# Substitutions in a minibinder against a RelE/ParE family toxin

The target is a bacterial RelE/ParE family toxin from a type II toxin-antitoxin system.

Target sequence: MLIADCVTIACPYPHTTTMSINHFACADTQALFYGRRVARFANIERVALRKLQQLHSAANLNFLRTPPGNRLEALKGDRQGQHSIRINDQWRICFVWHNGTASQVEIVDYHD

Starting binder sequence: SKEIAKIYEEYLEVAIASGSLDLRYKLADQHKMFLKFNPGASEKDTVEFLRLQLKISRKILKEYQERLKKNKGINQ

Backbone model:
């Protein structure tokens, strides 16, 4: 068994081995992130992948304020408890942030 | 799979430069999940995926480092 098993279980350092993204609320978003093409995201594929990787790499929520175009926002109403970062005028990535992890990750059409 | 080993070596350099060794674990997880999500993927497809993750990580690190320099320069 290769490096991945060694890295995830046997190494206590650094003190966190958790991934920032640990759960997707959207199968299409998950498929895109892990290398499959998704037709409804085709026009935003590269930007969406970059933003998802930023989310996956973030040590804390403040890292996501860079670049300012992310427009990190705490959501209200039906998405109370979530945050979003902007892909463009139509699309956002929504997620729940808790203890250094992102869950319920989903690319959402904010068109209208 | 010598190309994949090179990608992991280059990614470790990114993790060290970023001050976050957690990044090496993140590539390993993405590699594992890519194979799970794409069970018929060739080694070429796997290399392309991992190289893309490395490219994105380098860009993120560079952008973050440039913002840190700008902030420190303002505070000097």
């Amino acid at each position: 068994m290769l490096i991945a098993d060694c890295v995830t279980i046997a190494c206590p350092y650094p003190h966190t081995t958790t991934m920032s993204i640990n759960h997707f609320a959207c199968a299409d978003t998950q498929a895109l992130f892990y290398g499959r093409r998704v037709a409804r995201f085709a026009n935003i594929e590269r930007v969406a992948l970059r933003k998802l990787q930023q989310l996956h790499s973030a040590a804390n929520l403040n890292f996501l304020r860079t670049p300012p175009g992310n427009r990190l926002e705490a959501l209200k109403g039906d998405r109370q408890g979530q945050h979003s970062i902007r892909i463009n005028d139509q699309w956002r990535i929504c997620f729940v942030w808790h203890n250094g992890t992102a869950s319920q990750v989903e690319i959402v059409d904010y068109h209208d | 799979s010598k190309e994949i080993a090179k990608i992991y070596e280059e990614y470790l350099e990114v993790a060290i430069a970023s001050g976050s060794l957690d990044l090496r674990y993140k590539l390993a997880d993405q590699h594992k999940m890519f194979l799970k999500f794409n069970p018929g993927a060739s080694e070429k497809d796997t290399v392309e995926f991992l190289r893309l993750q490395l490219k994105i990580s380098r860009k993120i690190l560079k952008e973050y480092q440039e913002r840190l320099k700008k902030n420190k320069g303002i505070n000097q």

All structures and effects on binding described here are computed predictions, not measurements.

1. Suppose the binder has glutamate in place of Lys59, in helix 3. Is it a poorer binder than the starting design? No, it is predicted to be a far better one. The starting design has no reliable placement on the target, whereas Glu59 forms salt bridges with the target's Arg46 and Arg50. These arginines probably repel a lysine and hold a carboxylate in place. This variant becomes the baseline, the best design so far, on which the next step is built.

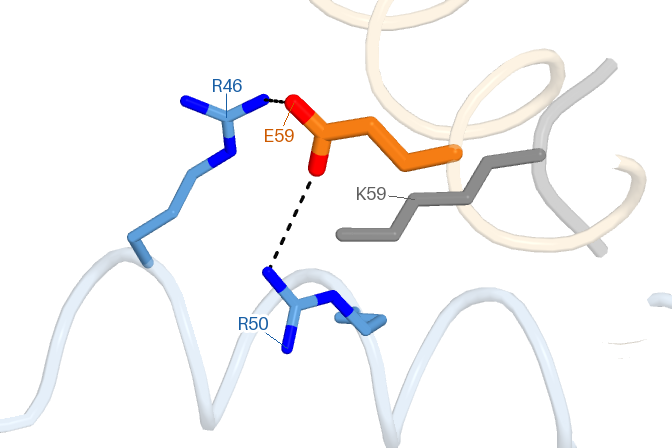
Glutamate in place of Lys59 beside target Arg46 and Arg50, with the old side chain gray, the new one orange and the target's residues blue. Each close-up shows one of several predicted models, with close polar atoms joined by dashes; the discussion ignores those that don't recur across predictions.

2. What is the verdict on tyrosine in place of Arg67, further along helix 3? Favourable: predicted binding improves. Both side chains rest against the target's Thr66 and Pro68, but an uncharged ring may suit that loop better than a flexible, charged chain. The binder also shifts, and its Lys26 trades a hydrogen bond with target Ser20 for one with the backbone of target Met19. Tyr67 joins the baseline.

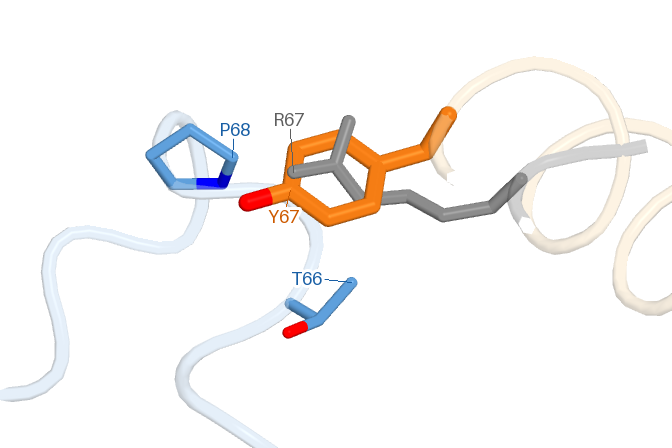
Tyrosine in place of Arg67, with target Thr66 and Pro68.

3. How does phenylalanine in place of Leu52, in helix 3, rank against the baseline? Far below it in predicted binding. Leucine only grazes the target's Leu49, while phenylalanine presses against it. The binder moves, gaining contacts along helix 3, but its Gln30 loses its packing against target Phe33 and His56. The larger ring may lever helix 2 out of position, and Leu52 stays.

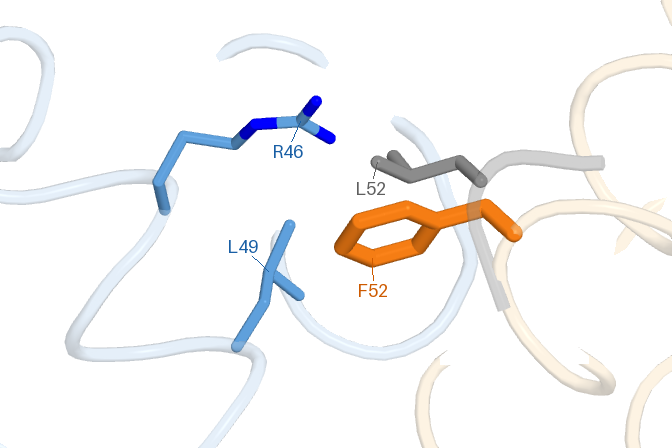
Phenylalanine in place of Leu52, with target Arg46 and Leu49.

4. Does glutamate in place of Phe37, in helix 2, leave binding intact? No, it is predicted to impair binding. Phenylalanine lies against the target's Gln30 and Tyr34, and its backbone hydrogen-bonds to target Arg36. Glutamate keeps the Tyr34 contact and hydrogen-bonds to target Gln30, but loses the link to Arg36. The new polar contact apparently cannot replace the ring's broad surface, so Phe37 is kept.

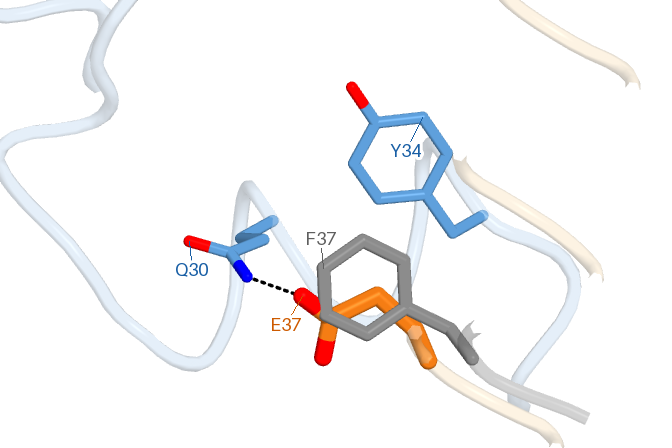
Glutamate in place of Phe37, with target Gln30 and Tyr34.

5. What does asparagine in place of Tyr11, in helix 1, do to the strength of the complex? It weakens the modelled complex. Tyrosine just reaches the target's Gln53, while the shorter asparagine makes no lasting contact. Among other rearrangements, binder Gln30 comes away from target His56. The ring may help support neighbouring side chains, since its own faint contact explains little. The baseline retains Tyr11.

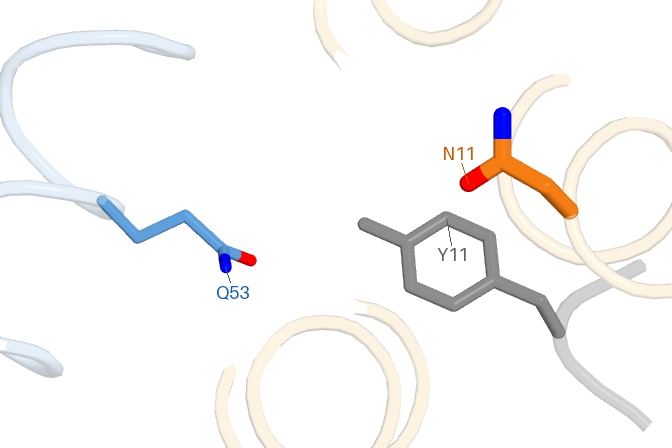
Asparagine in place of Tyr11, with target Gln53.

6. Suppose helix 3 carries leucine in place of Ile56. Does that make a poorer binder? No, the prediction is for a better one. Isoleucine meets the target's Arg50 and Gln53, and leucine extends that contact to Arg46 and Leu49. Branching further from the backbone seems to fit this surface better. Binder Lys26 also exchanges its bond to target Met19 for hydrogen bonds to the backbone of target Ser57 and Ala58. Leu56 is carried forward.

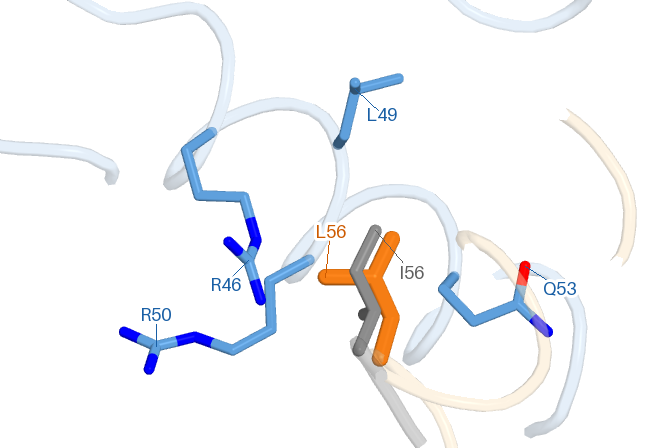
Leucine in place of Ile56, with target Arg46, Leu49, Arg50 and Gln53.

7. What is the verdict on asparagine in place of Ser20, in the binder's loop after helix 1? Neutral, with predicted binding about the same. Serine has no consistent partner on the target, while asparagine hydrogen-bonds to the backbone of target Ser57. That bond may do little more than replace one with water. The substitution is not kept.

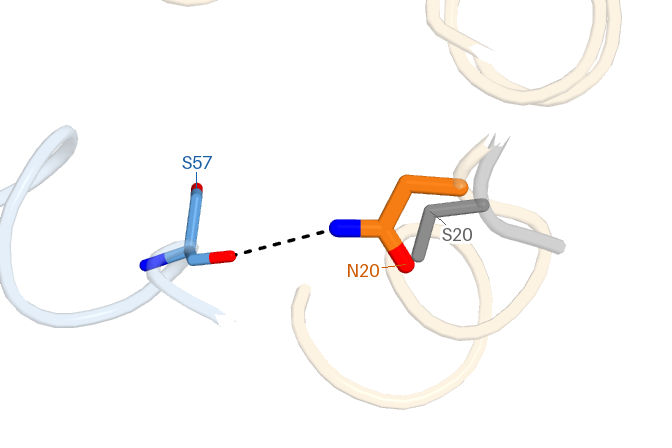
Asparagine in place of binder Ser20, with target Ser57.

8. Where does methionine in place of Ser18, in helix 1, rank against the baseline? Level with it in computed binding. Serine makes no stable contact, whereas methionine reaches the target's Phe63, as the binder's Ile60 and Tyr64 now do too. Covering an aromatic ring with nonpolar side chains is often helpful, but here the added contacts bring no clear gain. The baseline is unchanged.

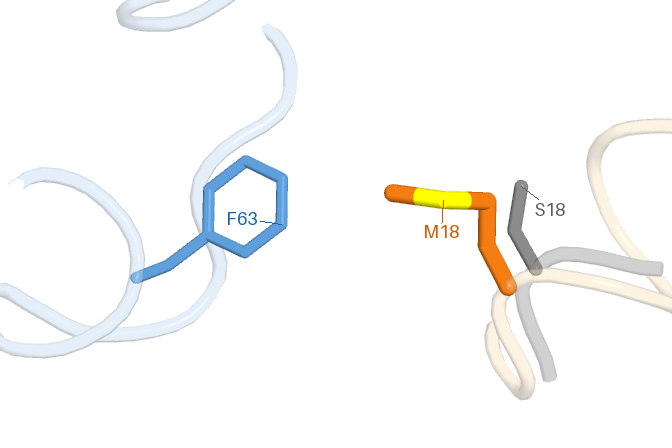
Methionine in place of Ser18, with target Phe63.

9. Does arginine in place of Gln30, in the binder's helix 2, leave binding intact? No, modelled binding suffers. Glutamine fits against the target's Phe33 and His56 and hydrogen-bonds to its Gln53. Arginine adds a bond to the Phe33 backbone but gives up His56, and binder Lys26 loses hydrogen bonds with target His56 and Ser57. The longer side chain seems to unsettle this network, so Gln30 remains.

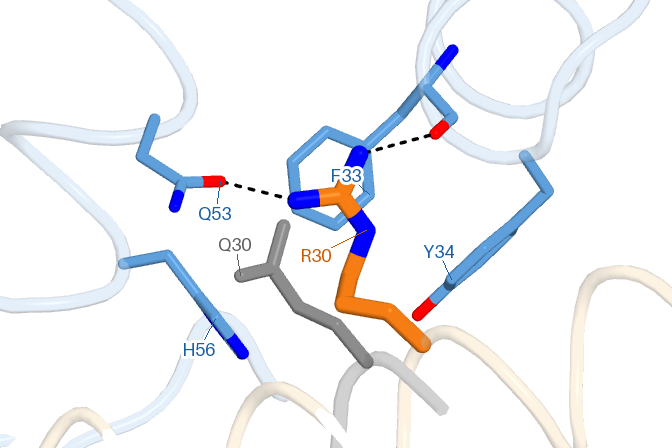
Arginine in place of binder Gln30, with target Phe33, Tyr34, Gln53 and His56.

10. What does serine in place of Tyr25, in helix 2, do to the strength of the complex? Nothing notable, by prediction. In this baseline tyrosine only brushes the target's Cys11 and Tyr13, and serine makes similarly faint contact with target Thr18. One marginal contact replaces another, which may be why so little changes. Tyr25 stays.

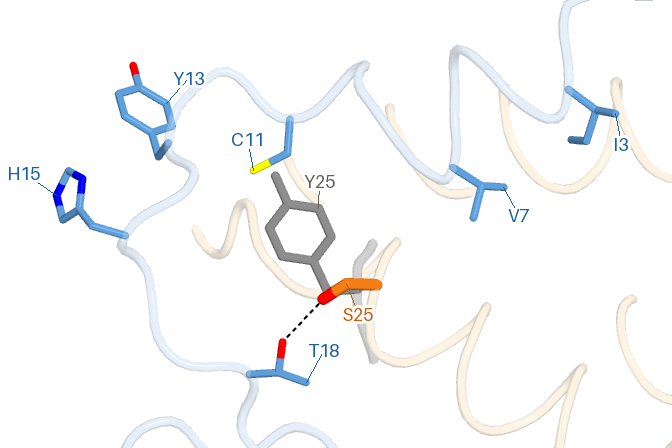
Serine in place of Tyr25, with target residues including Cys11, Tyr13 and Thr18.

11. Suppose the binder's helix 2 has both isoleucine in place of Arg24 and arginine in place of Gln30. Is it a poorer binder? No, it is expected to be about as good as before. Neither residue at position 24 holds a contact with the target. The binder shifts, and Arg30 again lacks the contact with target His56, though it now meets target Tyr34. Comparison with step 9 suggests that Ile24 offsets the cost of Arg30 indirectly. The pair is not adopted.

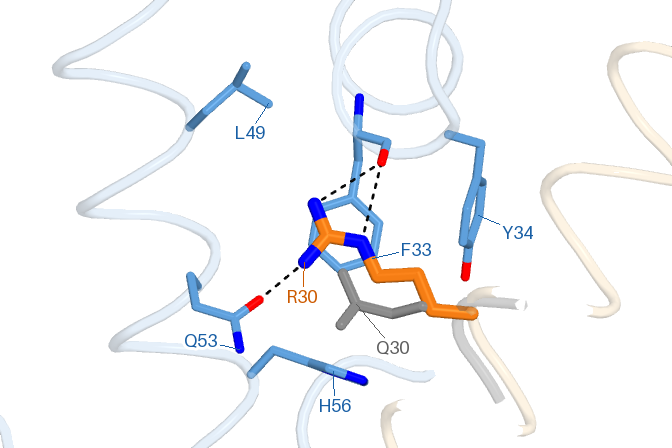
Arginine in place of binder Gln30, with target Phe33, Tyr34, Leu49, Gln53 and His56.

12. What is the verdict on methionine in place of Ser18 together with isoleucine in place of Arg24? Favourable, with stronger predicted binding. The binder's Met18, Ile60 and Tyr64 gather on target Phe63, while Ile24 only skims target Val7. The same Phe63 contacts give no clear gain in step 8, so adding Ile24 appears to make the difference, although it is never tested alone. Its slight contact does not explain why. Both substitutions enter the baseline.

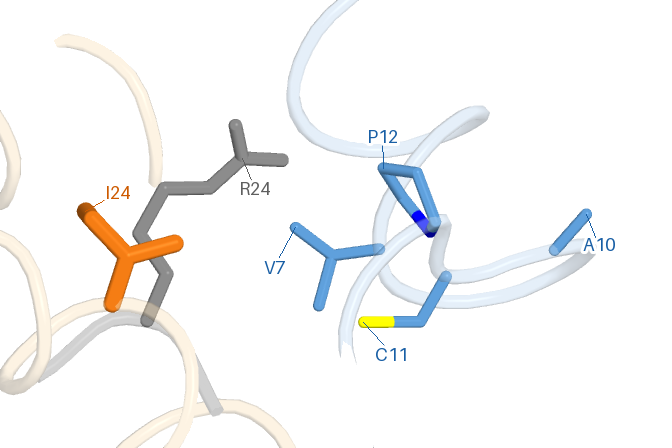
Isoleucine in place of Arg24, with target Val7, Ala10, Cys11 and Pro12.

13. How does arginine in place of Ile60, in helix 3, rank against the baseline? Below it in predicted binding. Isoleucine nestles among the target's Arg50, Gln53, Gln54 and Phe63. Arginine keeps only the Gln54 packing and hydrogen-bonds to the backbone of target Phe63 and Thr66. Binder Met18 leaves Phe63, and binder Glu59 loses its salt bridge to Arg50. A compact nonpolar side chain probably suits this site better than another positive charge, and Ile60 is retained.

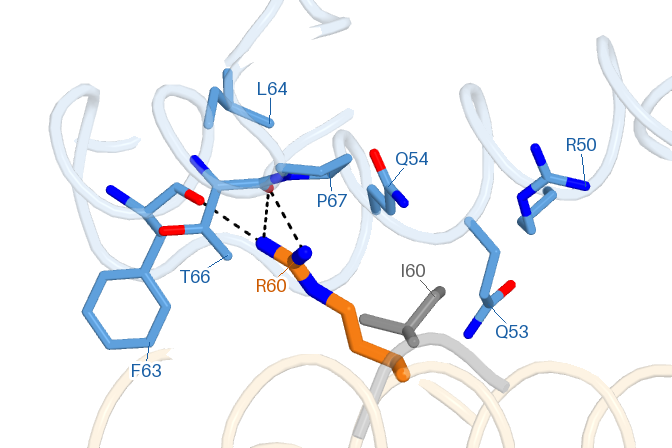
Arginine in place of Ile60, with target residues including Arg50, Gln54, Phe63 and Thr66.

14. Does isoleucine in place of Leu12, combined with alanine in place of the binder's Gln30, leave binding intact? No, predicted binding falls sharply. In helix 1, Ile12 loses leucine's contact with target Ile3. In helix 2, Ala30 scarcely reaches target Tyr34 and lacks glutamine's contacts with target Phe33, Gln53 and His56. That looks like the greater loss, but this step cannot separate the two substitutions. Neither is kept.

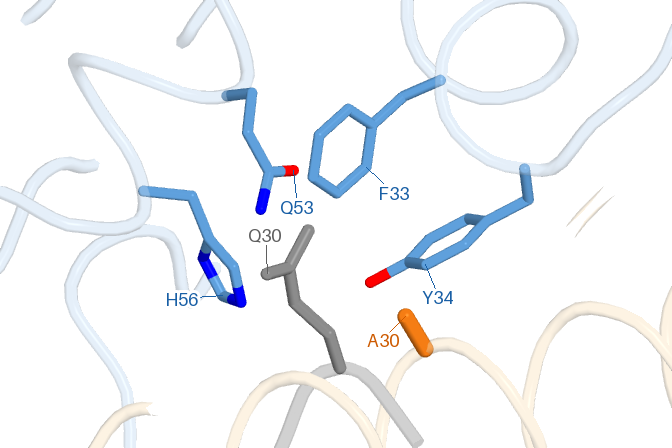
Alanine in place of binder Gln30, with target Phe33, Tyr34, Gln53 and His56.

15. What does phenylalanine in place of Leu12 do to the strength of the complex? Its computed strength hardly changes. The contact with target Ile3 disappears, as does a hydrogen bond from binder Tyr11 to target Gln53, so both seem dispensable. This points toward Ala30 as the main problem in step 14, without proving it. Leu12 remains.

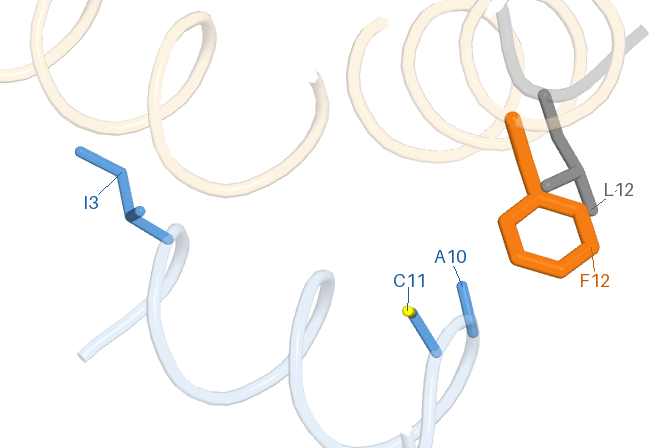
Phenylalanine in place of Leu12, with target Ile3, Ala10 and Cys11.

16. Suppose helix 3 has tryptophan in place of Tyr67. Does the binder become poorer? No, it is predicted to bind about as well as before. Tryptophan stays against the target's Thr66 but lacks tyrosine's contact with target Pro68. The larger ring system seems to offer nothing extra, and the baseline keeps tyrosine.

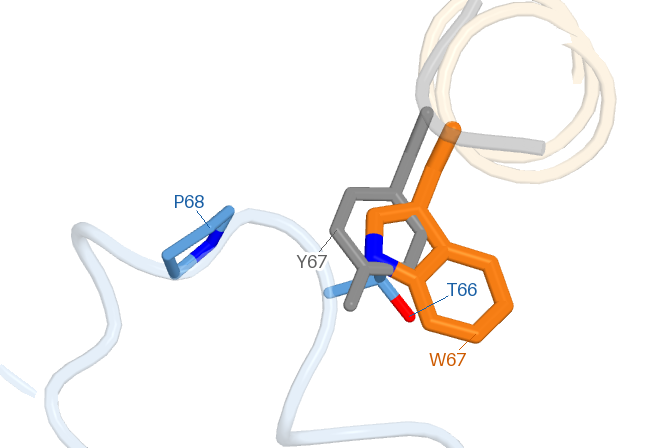
Tryptophan in place of Tyr67, with target Thr66 and Pro68.

17. What is the verdict on phenylalanine in place of Tyr67? Neutral: modelled binding is essentially unchanged. Phenylalanine also holds on to target Thr66 and lets go of target Pro68. With all three aromatic residues performing alike, the advantage over arginine probably comes from an uncharged ring, with no need for the hydroxyl or the proline contact. Tyr67 stays.

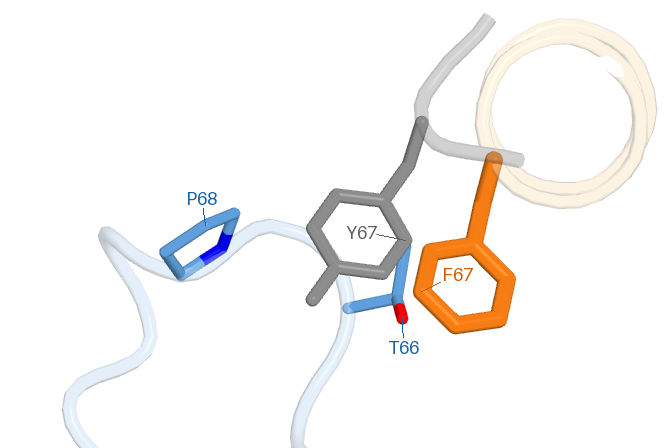
Phenylalanine in place of Tyr67, with target Thr66 and Pro68.

18. How does a variant with histidine in place of Tyr25 and arginine in place of Phe34, both in helix 2, rank against the baseline? Below it in predicted binding. Tyr25 by now lies against the target's Cys11 and Tyr13, and histidine loses both contacts. Arg34 replaces a light touch on target Tyr34 with a hydrogen bond to its backbone, while binder Gln30 slips off target His56. Either substitution could be responsible, and neither is carried forward.

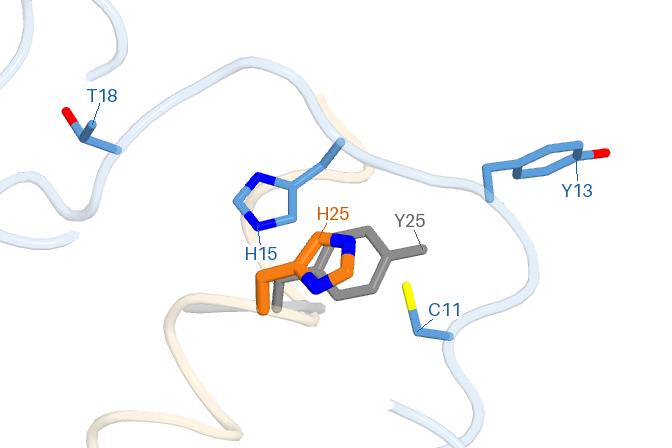
Histidine in place of Tyr25, with target Cys11, Tyr13, His15 and Thr18.

The best design overall comes from step 12. It carries Met18, Ile24, Leu56, Glu59 and Tyr67, and is predicted to bind far better than the starting design.

Final binder sequence: SKEIAKIYEEYLEVAIAMGSLDLIYKLADQHKMFLKFNPGASEKDTVEFLRLQLKLSREILKEYQEYLKKNKGINQ

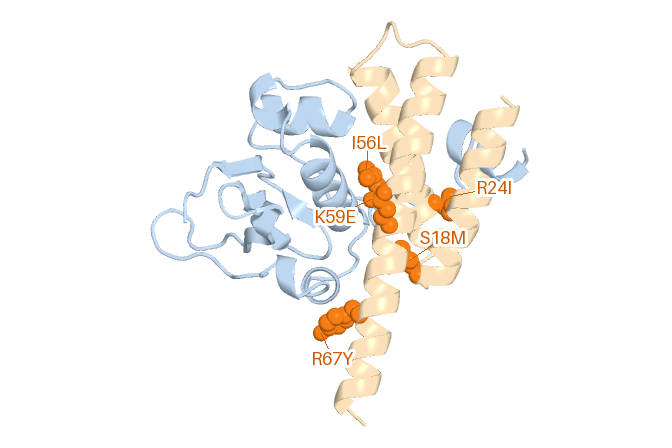
The whole final complex, with the target pale blue, the binder pale orange and the side chains that differ from the start as orange spheres.

What does this target want from a binder? The predictions favour an interface carried mainly by helices 2 and 3. On helix 3, that means glutamate at 59 facing target Arg46 and Arg50, leucine at 56 and isoleucine at 60 for close packing, and an aromatic ring at 67 against target Thr66. On helix 2, they favour phenylalanine at 37 against target Tyr34, and glutamine at 30 among target Phe33, Gln53 and His56. Nearby, binder Lys26, which is never varied, hydrogen-bonds to the target's backbone. Methionine at 18 and isoleucine at 24 are favoured as a pair, and tyrosine is preferred to asparagine at 11.

The predictions argue against positive charge at binder positions 59 and 60, a bulky ring at 52 and an acid at 37, and they give no support to replacing the binder's Gln30. Several weaker variants gain a new hydrogen bond while giving up existing packing, so each added contact is best judged alongside what it displaces.